# A minibinder against a hexapeptide-repeat transferase

The starting design is an 86-residue minibinder that lays two helices and part of a sheet against a hexapeptide-repeat transferase from Bacteroidota. All structures and binding outcomes here come from prediction, not experiment.

Target: MSKIINKTFNKINFIRFYILNYLISTIECGYLKLIGVELGNNCSFRGWTSFKKANDSIIKIDENCRFNSRTTSNRIGIRHKCMLTTFEKDAVLQIGSNSGFSGVSIGCFIKIVIGNNVKVGANVLITDSDWHLDDPRVSGPKPVFIGDNVWLGYGVVVMKGVTIGENSIIGINSVVTKDIPANVLAAGNPCKVIKEMKS

Starting binder: MEQELKEYFAAGMDFYYGEILDPEEDVEVEILKDNDDYVVFDVEYTYDGKTKLAVGVAWKDEDGDFVDYNVANDPFQIHHYKQMAD

Structure prediction before any mutation:
Amino acid sequence: MSKIINKTFNKINFIRFYILNYLISTIECGYLKLIGVELGNNCSFRGWTSFKKANDSIIKIDENCRFNSRTTSNRIGIRHKCMLTTFEKDAVLQIGSNSGFSGVSIGCFIKIVIGNNVKVGANVLITDSDWHLDDPRVSGPKPVFIGDNVWLGYGVVVMKGVTIGENSIIGINSVVTKDIPANVLAAGNPCKVIKEMKS
Amino acid sequence: MEQELKEYFAAGMDFYYGEILDPEEDVEVEILKDNDDYVVFDVEYTYDGKTKLAVGVAWKDEDGDFVDYNVANDPFQIHHYKQMAD
Repeated sequence: MSKIINKTFNKINFIRFYILNYLISTIECGYLKLIGVELGNNCSFRGWTSFKKANDSIIKIDENCRFNSRTTSNRIGIRHKCMLTTFEKDAVLQIGSNSGFSGVSIGCFIKIVIGNNVKVGANVLITDSDWHLDDPRVSGPKPVFIGDNVWLGYGVVVMKGVTIGENSIIGINSVVTKDIPANVLAAGNPCKVIKEMKS
Repeated sequence: MEQELKEYFAAGMDFYYGEILDPEEDVEVEILKDNDDYVVFDVEYTYDGKTKLAVGVAWKDEDGDFVDYNVANDPFQIHHYKQMAD
């Protein structure tokens, strides 16, 4: 197949994916509003997502947020679609403006607040619970707060009760079990500060 | 490595900012740090007829393969991410 034919085929495939993303994103926005998600303007969805909202809970997503759920479409190895769930009445999941997520799992039992301009790499887990509330060996849920301009690298796990300060960068595959201050690079399991960043 | 970083940068700019770039024609990179864990790189790119500045960071797995990346073109974020190269 000639070099020109290959380039033309690649352009046609690119246009088809762009149109498909637009259509899916439009349908997802309508569906999310229908099930009661408070969705800001200009949010976009690449591929189908999984939002499950408990009755009398709040899922609020501010404007210009982006969700990538296509497992075959990028080089960062998204292993599953974005999955965002509120499990209990009165649970609150808030996501600030201009935040982007790739194949994230968010499990909210009481409160998870994610700030503005947060970038979440593929296959991150954020949860405010150990998920076994009927097991007496498990302590109850504790709120999670993620500050503005935080970057959570691929495969990061954020455990219940954690606050991550603004502008901090969490290295890939880290397990965050305790608060992380603002303006740091932190990594590891358990996650620890590696470097302080200057404002 | 350089071409791969250009491709990651273009993908990130598309996803986070909606800016469509040709990685071969529109993107120039300069590696600032390349260690066992990540690469930090400066970017100069052309979008809508204008030359713009940006930064990229690409994380490596234990095999040295890139598994995650981030990009930013805001001056604060550029300064912030470049500190990973210090």

The binder's first helix meets target Arg46, Arg66 and Arg75. Its third and fourth strands cover target Trp151, Ile172 and Lys119, while its second helix reaches Asn167, Ile169 and Met197.

## The sheet and its flanking helices

With p.Tyr16Phe/p.Trp59Phe/p.Met84Phe, the modelled interaction gets weaker. Binder Phe16 loses the backbone hydrogen bond to target Arg66, and Phe59 no longer reaches Gly171 or Leu185. Phe84 keeps methionine's partners, so reduced coverage at the other two sites is a plausible cause.

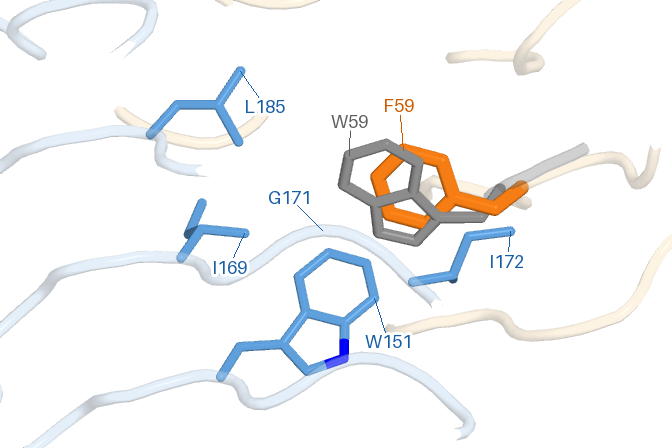
Close-up of p.Trp59Phe near target Trp151, Gly171, Ile172 and Leu185, with the old side chain gray, the new orange and the target blue. Here and below, any dashes link polar atoms that lie close in one sampled model; a bond that most other predictions lack is treated as absent in the text.

The design p.Tyr17Asp/p.Val67Thr/p.Ala72Ile comes out far behind in the prediction, with no reliable placement. Binder Tyr17 normally hydrogen-bonds to target Lys119, and aspartate may be too short to substitute. Ala72 grazes that lysine, where isoleucine could crowd it.

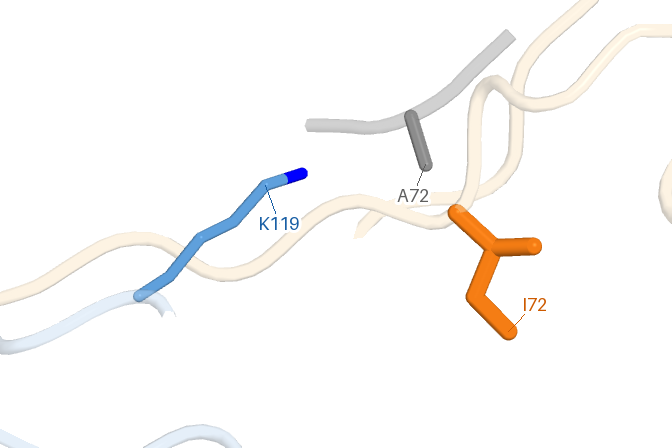
p.Ala72Ile beside target Lys119, superposed on the earlier pose.

The combination p.Tyr16Leu/p.Asp68Glu/p.Phe76Leu is predicted to diminish binding. Binder Leu16 loses target Gly100, and Leu76 only brushes Asn167. The longer Glu68 hydrogen-bonds to Trp151 instead of the Tyr154 backbone, suggesting that aspartate's shorter reach fits better.

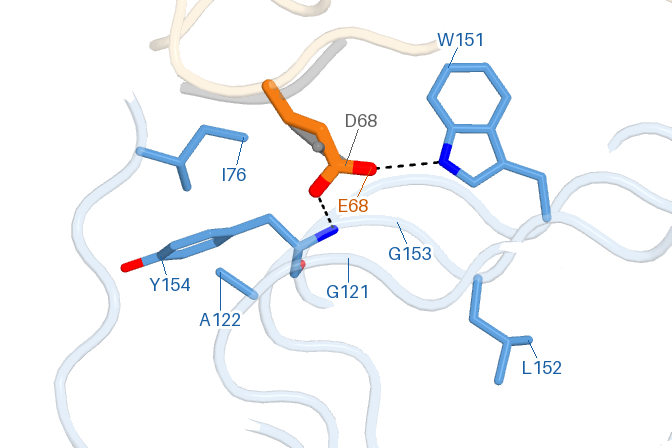
p.Asp68Glu near target Trp151, Gly153 and Tyr154.

For p.Phe15Glu/p.Trp59Ile/p.Asp68His, the predicted effect is negative. Binder Glu15 gains a hydrogen bond to target Ser102 but gives up the ring's packing against Arg46, Arg66, Phe67 and Asn68. Ile59 retains only Ile172. His68 touches more residues than aspartate, yet also abandons the Tyr154 backbone bond.

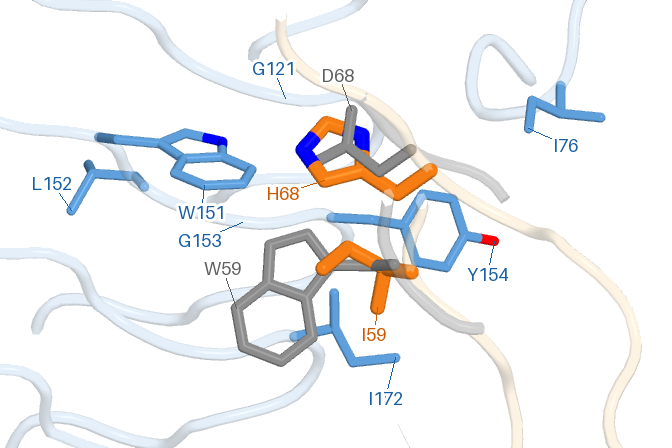
p.Asp68His and p.Trp59Ile near target Trp151, Tyr154 and Ile172.

Under p.Trp59Gln/p.Val67Asp/p.Gln77Leu, predicted binding falls sharply and the pose becomes uncertain. Binder Val67 sits at the edge of target Ile76, Tyr154 and Ile172, probably a poor setting for a charge. The changes to Trp59, over Trp151, and Gln77, near Asn149, may contribute.

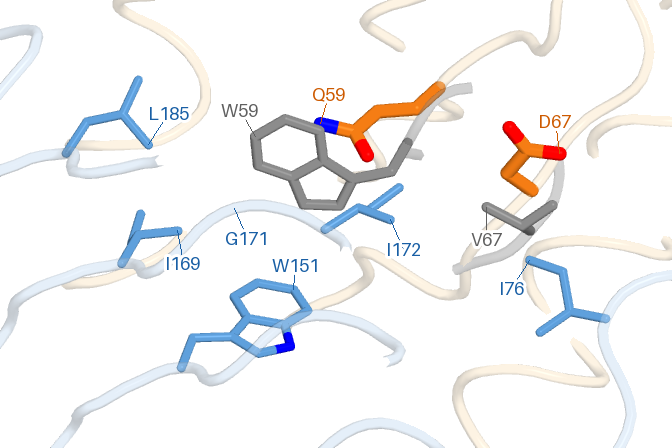
p.Trp59Gln and p.Val67Asp near target Ile76, Trp151 and Ile172.

## Around the second helix

The design p.Asp14Pro/p.Tyr81Glu/p.Gln83Leu is predicted to diminish binding greatly, leaving no trustworthy pose. Proline removes the binder's salt bridge to target Arg46 and may distort the first helix. Glu81 puts charge where tyrosine covered Trp151 and Ile169, and Leu83 lacks the amide that can bond to the Lys198 backbone.

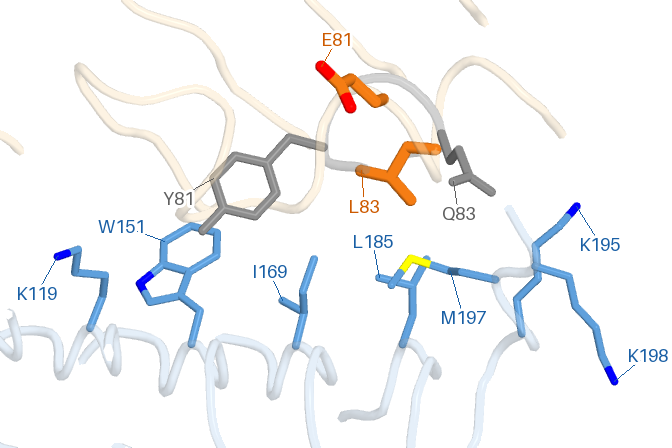
p.Gln83Leu and p.Tyr81Glu near target Trp151, Ile169, Met197 and Lys198.

With p.Ala11Glu/p.Phe76Lys/p.His80Ile, the modelled interaction gets stronger, making this the running best. Binder Ile80 trades histidine's bond to the target Asn167 backbone and its Met197 contact for packing on Ile169, while still touching Asn167. Glu11 and Lys76 make only glancing contacts, and Gln77 gains bonds to Asn117 and Lys119. Nonpolar packing at position 80 may help, though no mutation is isolated.

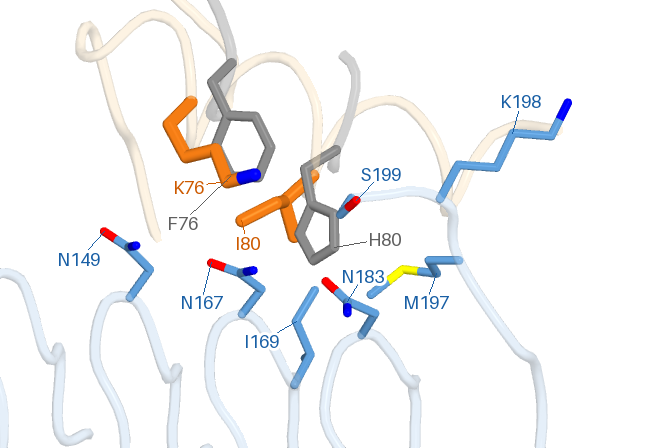
p.His80Ile and p.Phe76Lys near target Asn149, Asn167, Ile169 and Met197.

## The strands over target Trp151

Next, p.Glu11Thr/p.Val57Arg/p.Asp65Glu comes out far behind in the prediction. Binder Thr11 loses a faint touch on target Ser73, and position 65 has no steady partner either way. Arg57 keeps valine's Trp151 contact and reaches Ile169, which Ile80 loses. A bulky cation on this nonpolar patch is the likeliest problem.

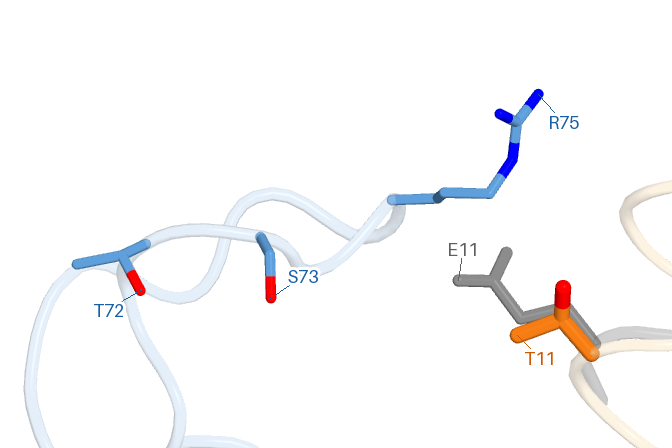
p.Glu11Thr near target Thr72, Ser73 and Arg75.

The predicted effect of p.Tyr38Gln/p.Phe66Leu/p.Ala72Phe is strongly negative. Binder position 38 loses its light touch on target Leu185, and position 66 still has no steady contact. Phe72 packs against Trp151, but Gln77 exchanges its Asn117 and Lys119 bonds for one to Asn149, so the added ring may disturb its neighbours.

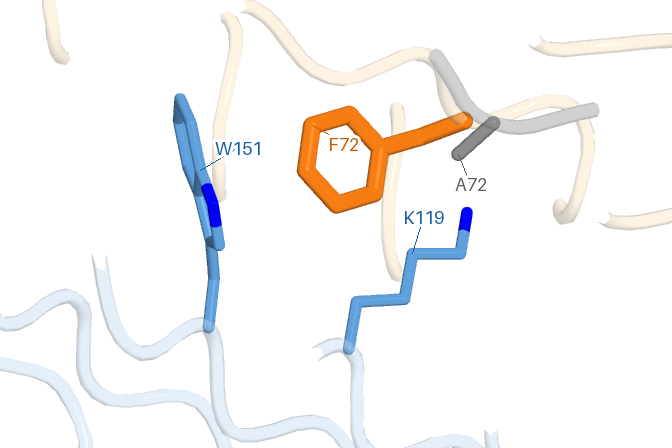
p.Ala72Phe near target Lys119 and Trp151.

The design p.Ala54Gly/p.Trp59Met/p.Gln77Met is predicted to boost binding and becomes the running best. Binder Met59 keeps target Trp151, Gly171 and Ile172 but releases Leu185. Met77 replaces glutamine's hydrogen bonds with packing on Asn149, while Gly54 has no steady contact. Val67 settles against Ile172, and Ile80 shifts from Ile169 to Met197 and Ser199. Flexible methionines may allow a closer fit.

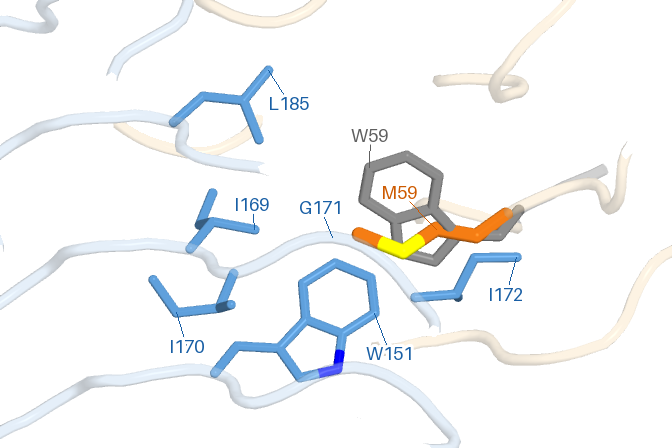
p.Trp59Met near target Trp151, Gly171, Ile172 and Leu185.

Adding p.Met59Phe/p.Ala72Leu/p.Gln83Asn makes the modelled interaction weaker. Binder Phe59 actually gains target Ile169, and Leu72 skims Lys119 as alanine did. The shorter Asn83 keeps its hydrogen bonds but stops packing against Lys198. These contacts explain the setback poorly.

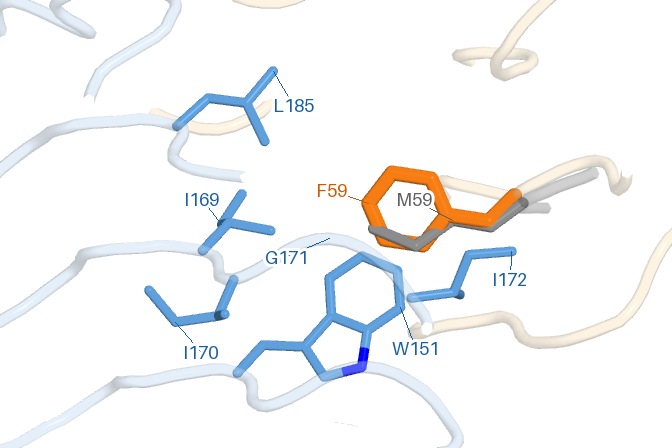
p.Met59Phe near target Trp151, Ile169 and Ile172.

## The first helix and adjoining sheet

Predicted binding is essentially unchanged by p.Asp14Gln/p.Phe66Leu/p.Tyr69Trp, which is not carried forward. Binder Gln14 replaces the salt bridge to target Arg46 with a backbone hydrogen bond, Leu66 stays peripheral, and Trp69 gains a backbone bond to Lys119. The salt bridge appears dispensable, or else its loss is offset.

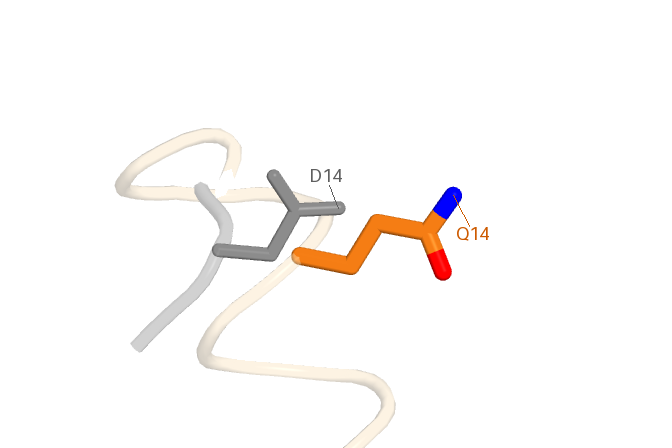
p.Asp14Gln, with the old binder superposed on the new pose and no target residue near enough to draw.

With p.Phe15Glu/p.Val71Gln/p.Gln83Trp, the prediction comes out far behind and gives no dependable pose. The binder loses its ring beside target Arg46 and Phe67, and swaps the amide near Lys198 for a bulky indole. Val71 bonds to Lys119 through backbone, which glutamine could preserve, though it is less suited to a strand.

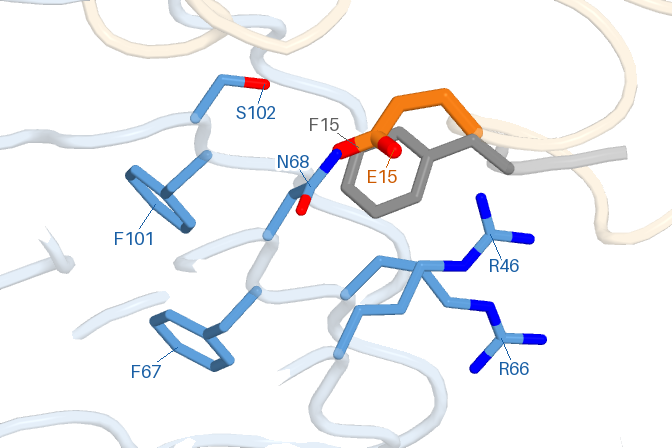
p.Phe15Glu near target Arg46, Arg66, Phe67 and Asn68, superposed on the earlier pose.

For p.Phe15Ser/p.Met59Thr/p.Ile80Gln, the modelled interaction gets much weaker. Binder Ser15 bonds to target Asn68 and touches Ile76, but leaves the ring's Arg46, Arg66 and Phe67 contacts behind. Thr59 loses Gly171, and Gln80 merely grazes Asn167 and Met197. Lost packing on both helices probably outweighs the new polar bonds.

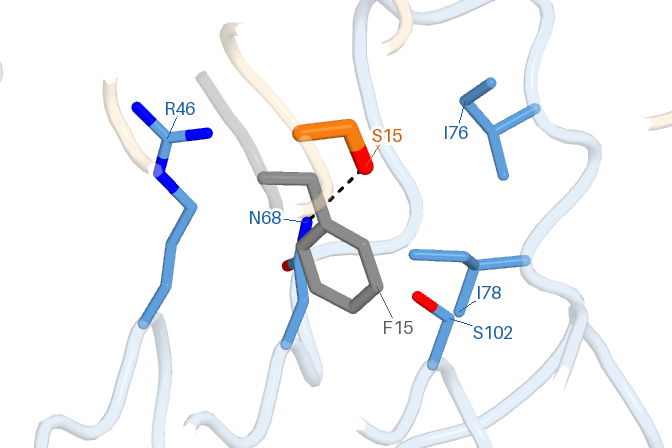
p.Phe15Ser near target Arg46, Asn68 and Ile76, with the old binder superposed on the new pose.

The predicted effect of p.Ile20Trp/p.Met59Ser/p.Val67Leu is about neutral, so the running best stands. Binder Trp20 keeps target Phe14 and adds Lys11, while Leu67 moves from Ile172 to Tyr154. Ser59 hardly reaches Trp151 and Ile172, so either bulk there is optional or gains elsewhere, including a Glu11 salt bridge to target Arg75, compensate.

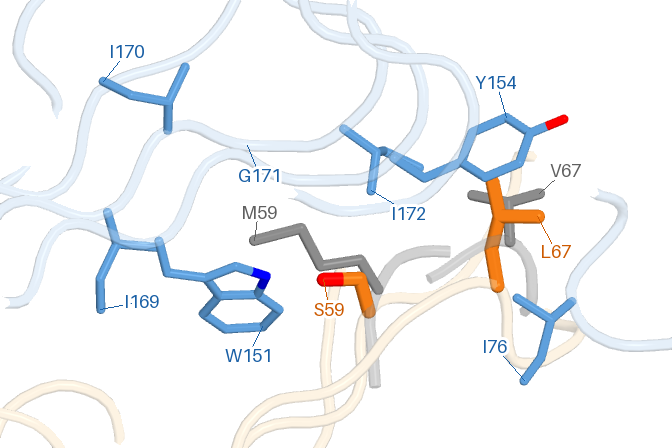
p.Met59Ser and p.Val67Leu near target Trp151, Tyr154 and Ile172.

## What the target favors

The best design carries p.Ala11Glu/p.Ala54Gly/p.Trp59Met/p.Phe76Lys/p.Gln77Met/p.His80Ile. It comes out far ahead of the start in the prediction, with a confidently modelled interface.

Final binder: MEQELKEYFAEGMDFYYGEILDPEEDVEVEILKDNDDYVVFDVEYTYDGKTKLGVGVAMKDEDGDFVDYNVANDPKMIHIYKQMAD

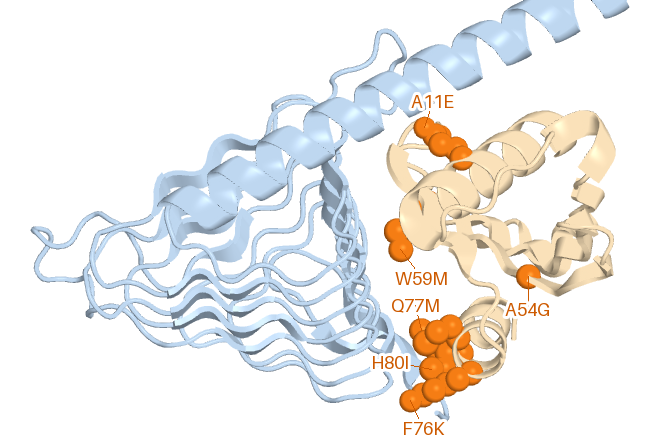
The final complex, with the target pale blue, the binder pale orange and mutated side chains as orange spheres.

Because mutations came in groups, individual preferences remain inferences. The predictions favor nonpolar cover over target Trp151, Ile169 and Ile172, supplied by binder Val57, Met59, Val67, Tyr81 and Met84. Position 59 is the least clear-cut, since serine can pass there. They also favor Ile80 against target Met197, Met77 against Asn149, and an aromatic Phe15 across Arg46, Arg66, Phe67 and Asn68.

Among polar contacts, they favor binder Asp68 bonding to the target Tyr154 backbone, Gln83 to the Lys198 backbone, and Tyr17 to Lys119, with Tyr16 packed alongside. They argue against charge at binder positions 57, 67 and 81, polar replacements for Phe15, proline in the first helix, and bulky side chains in place of Ala72.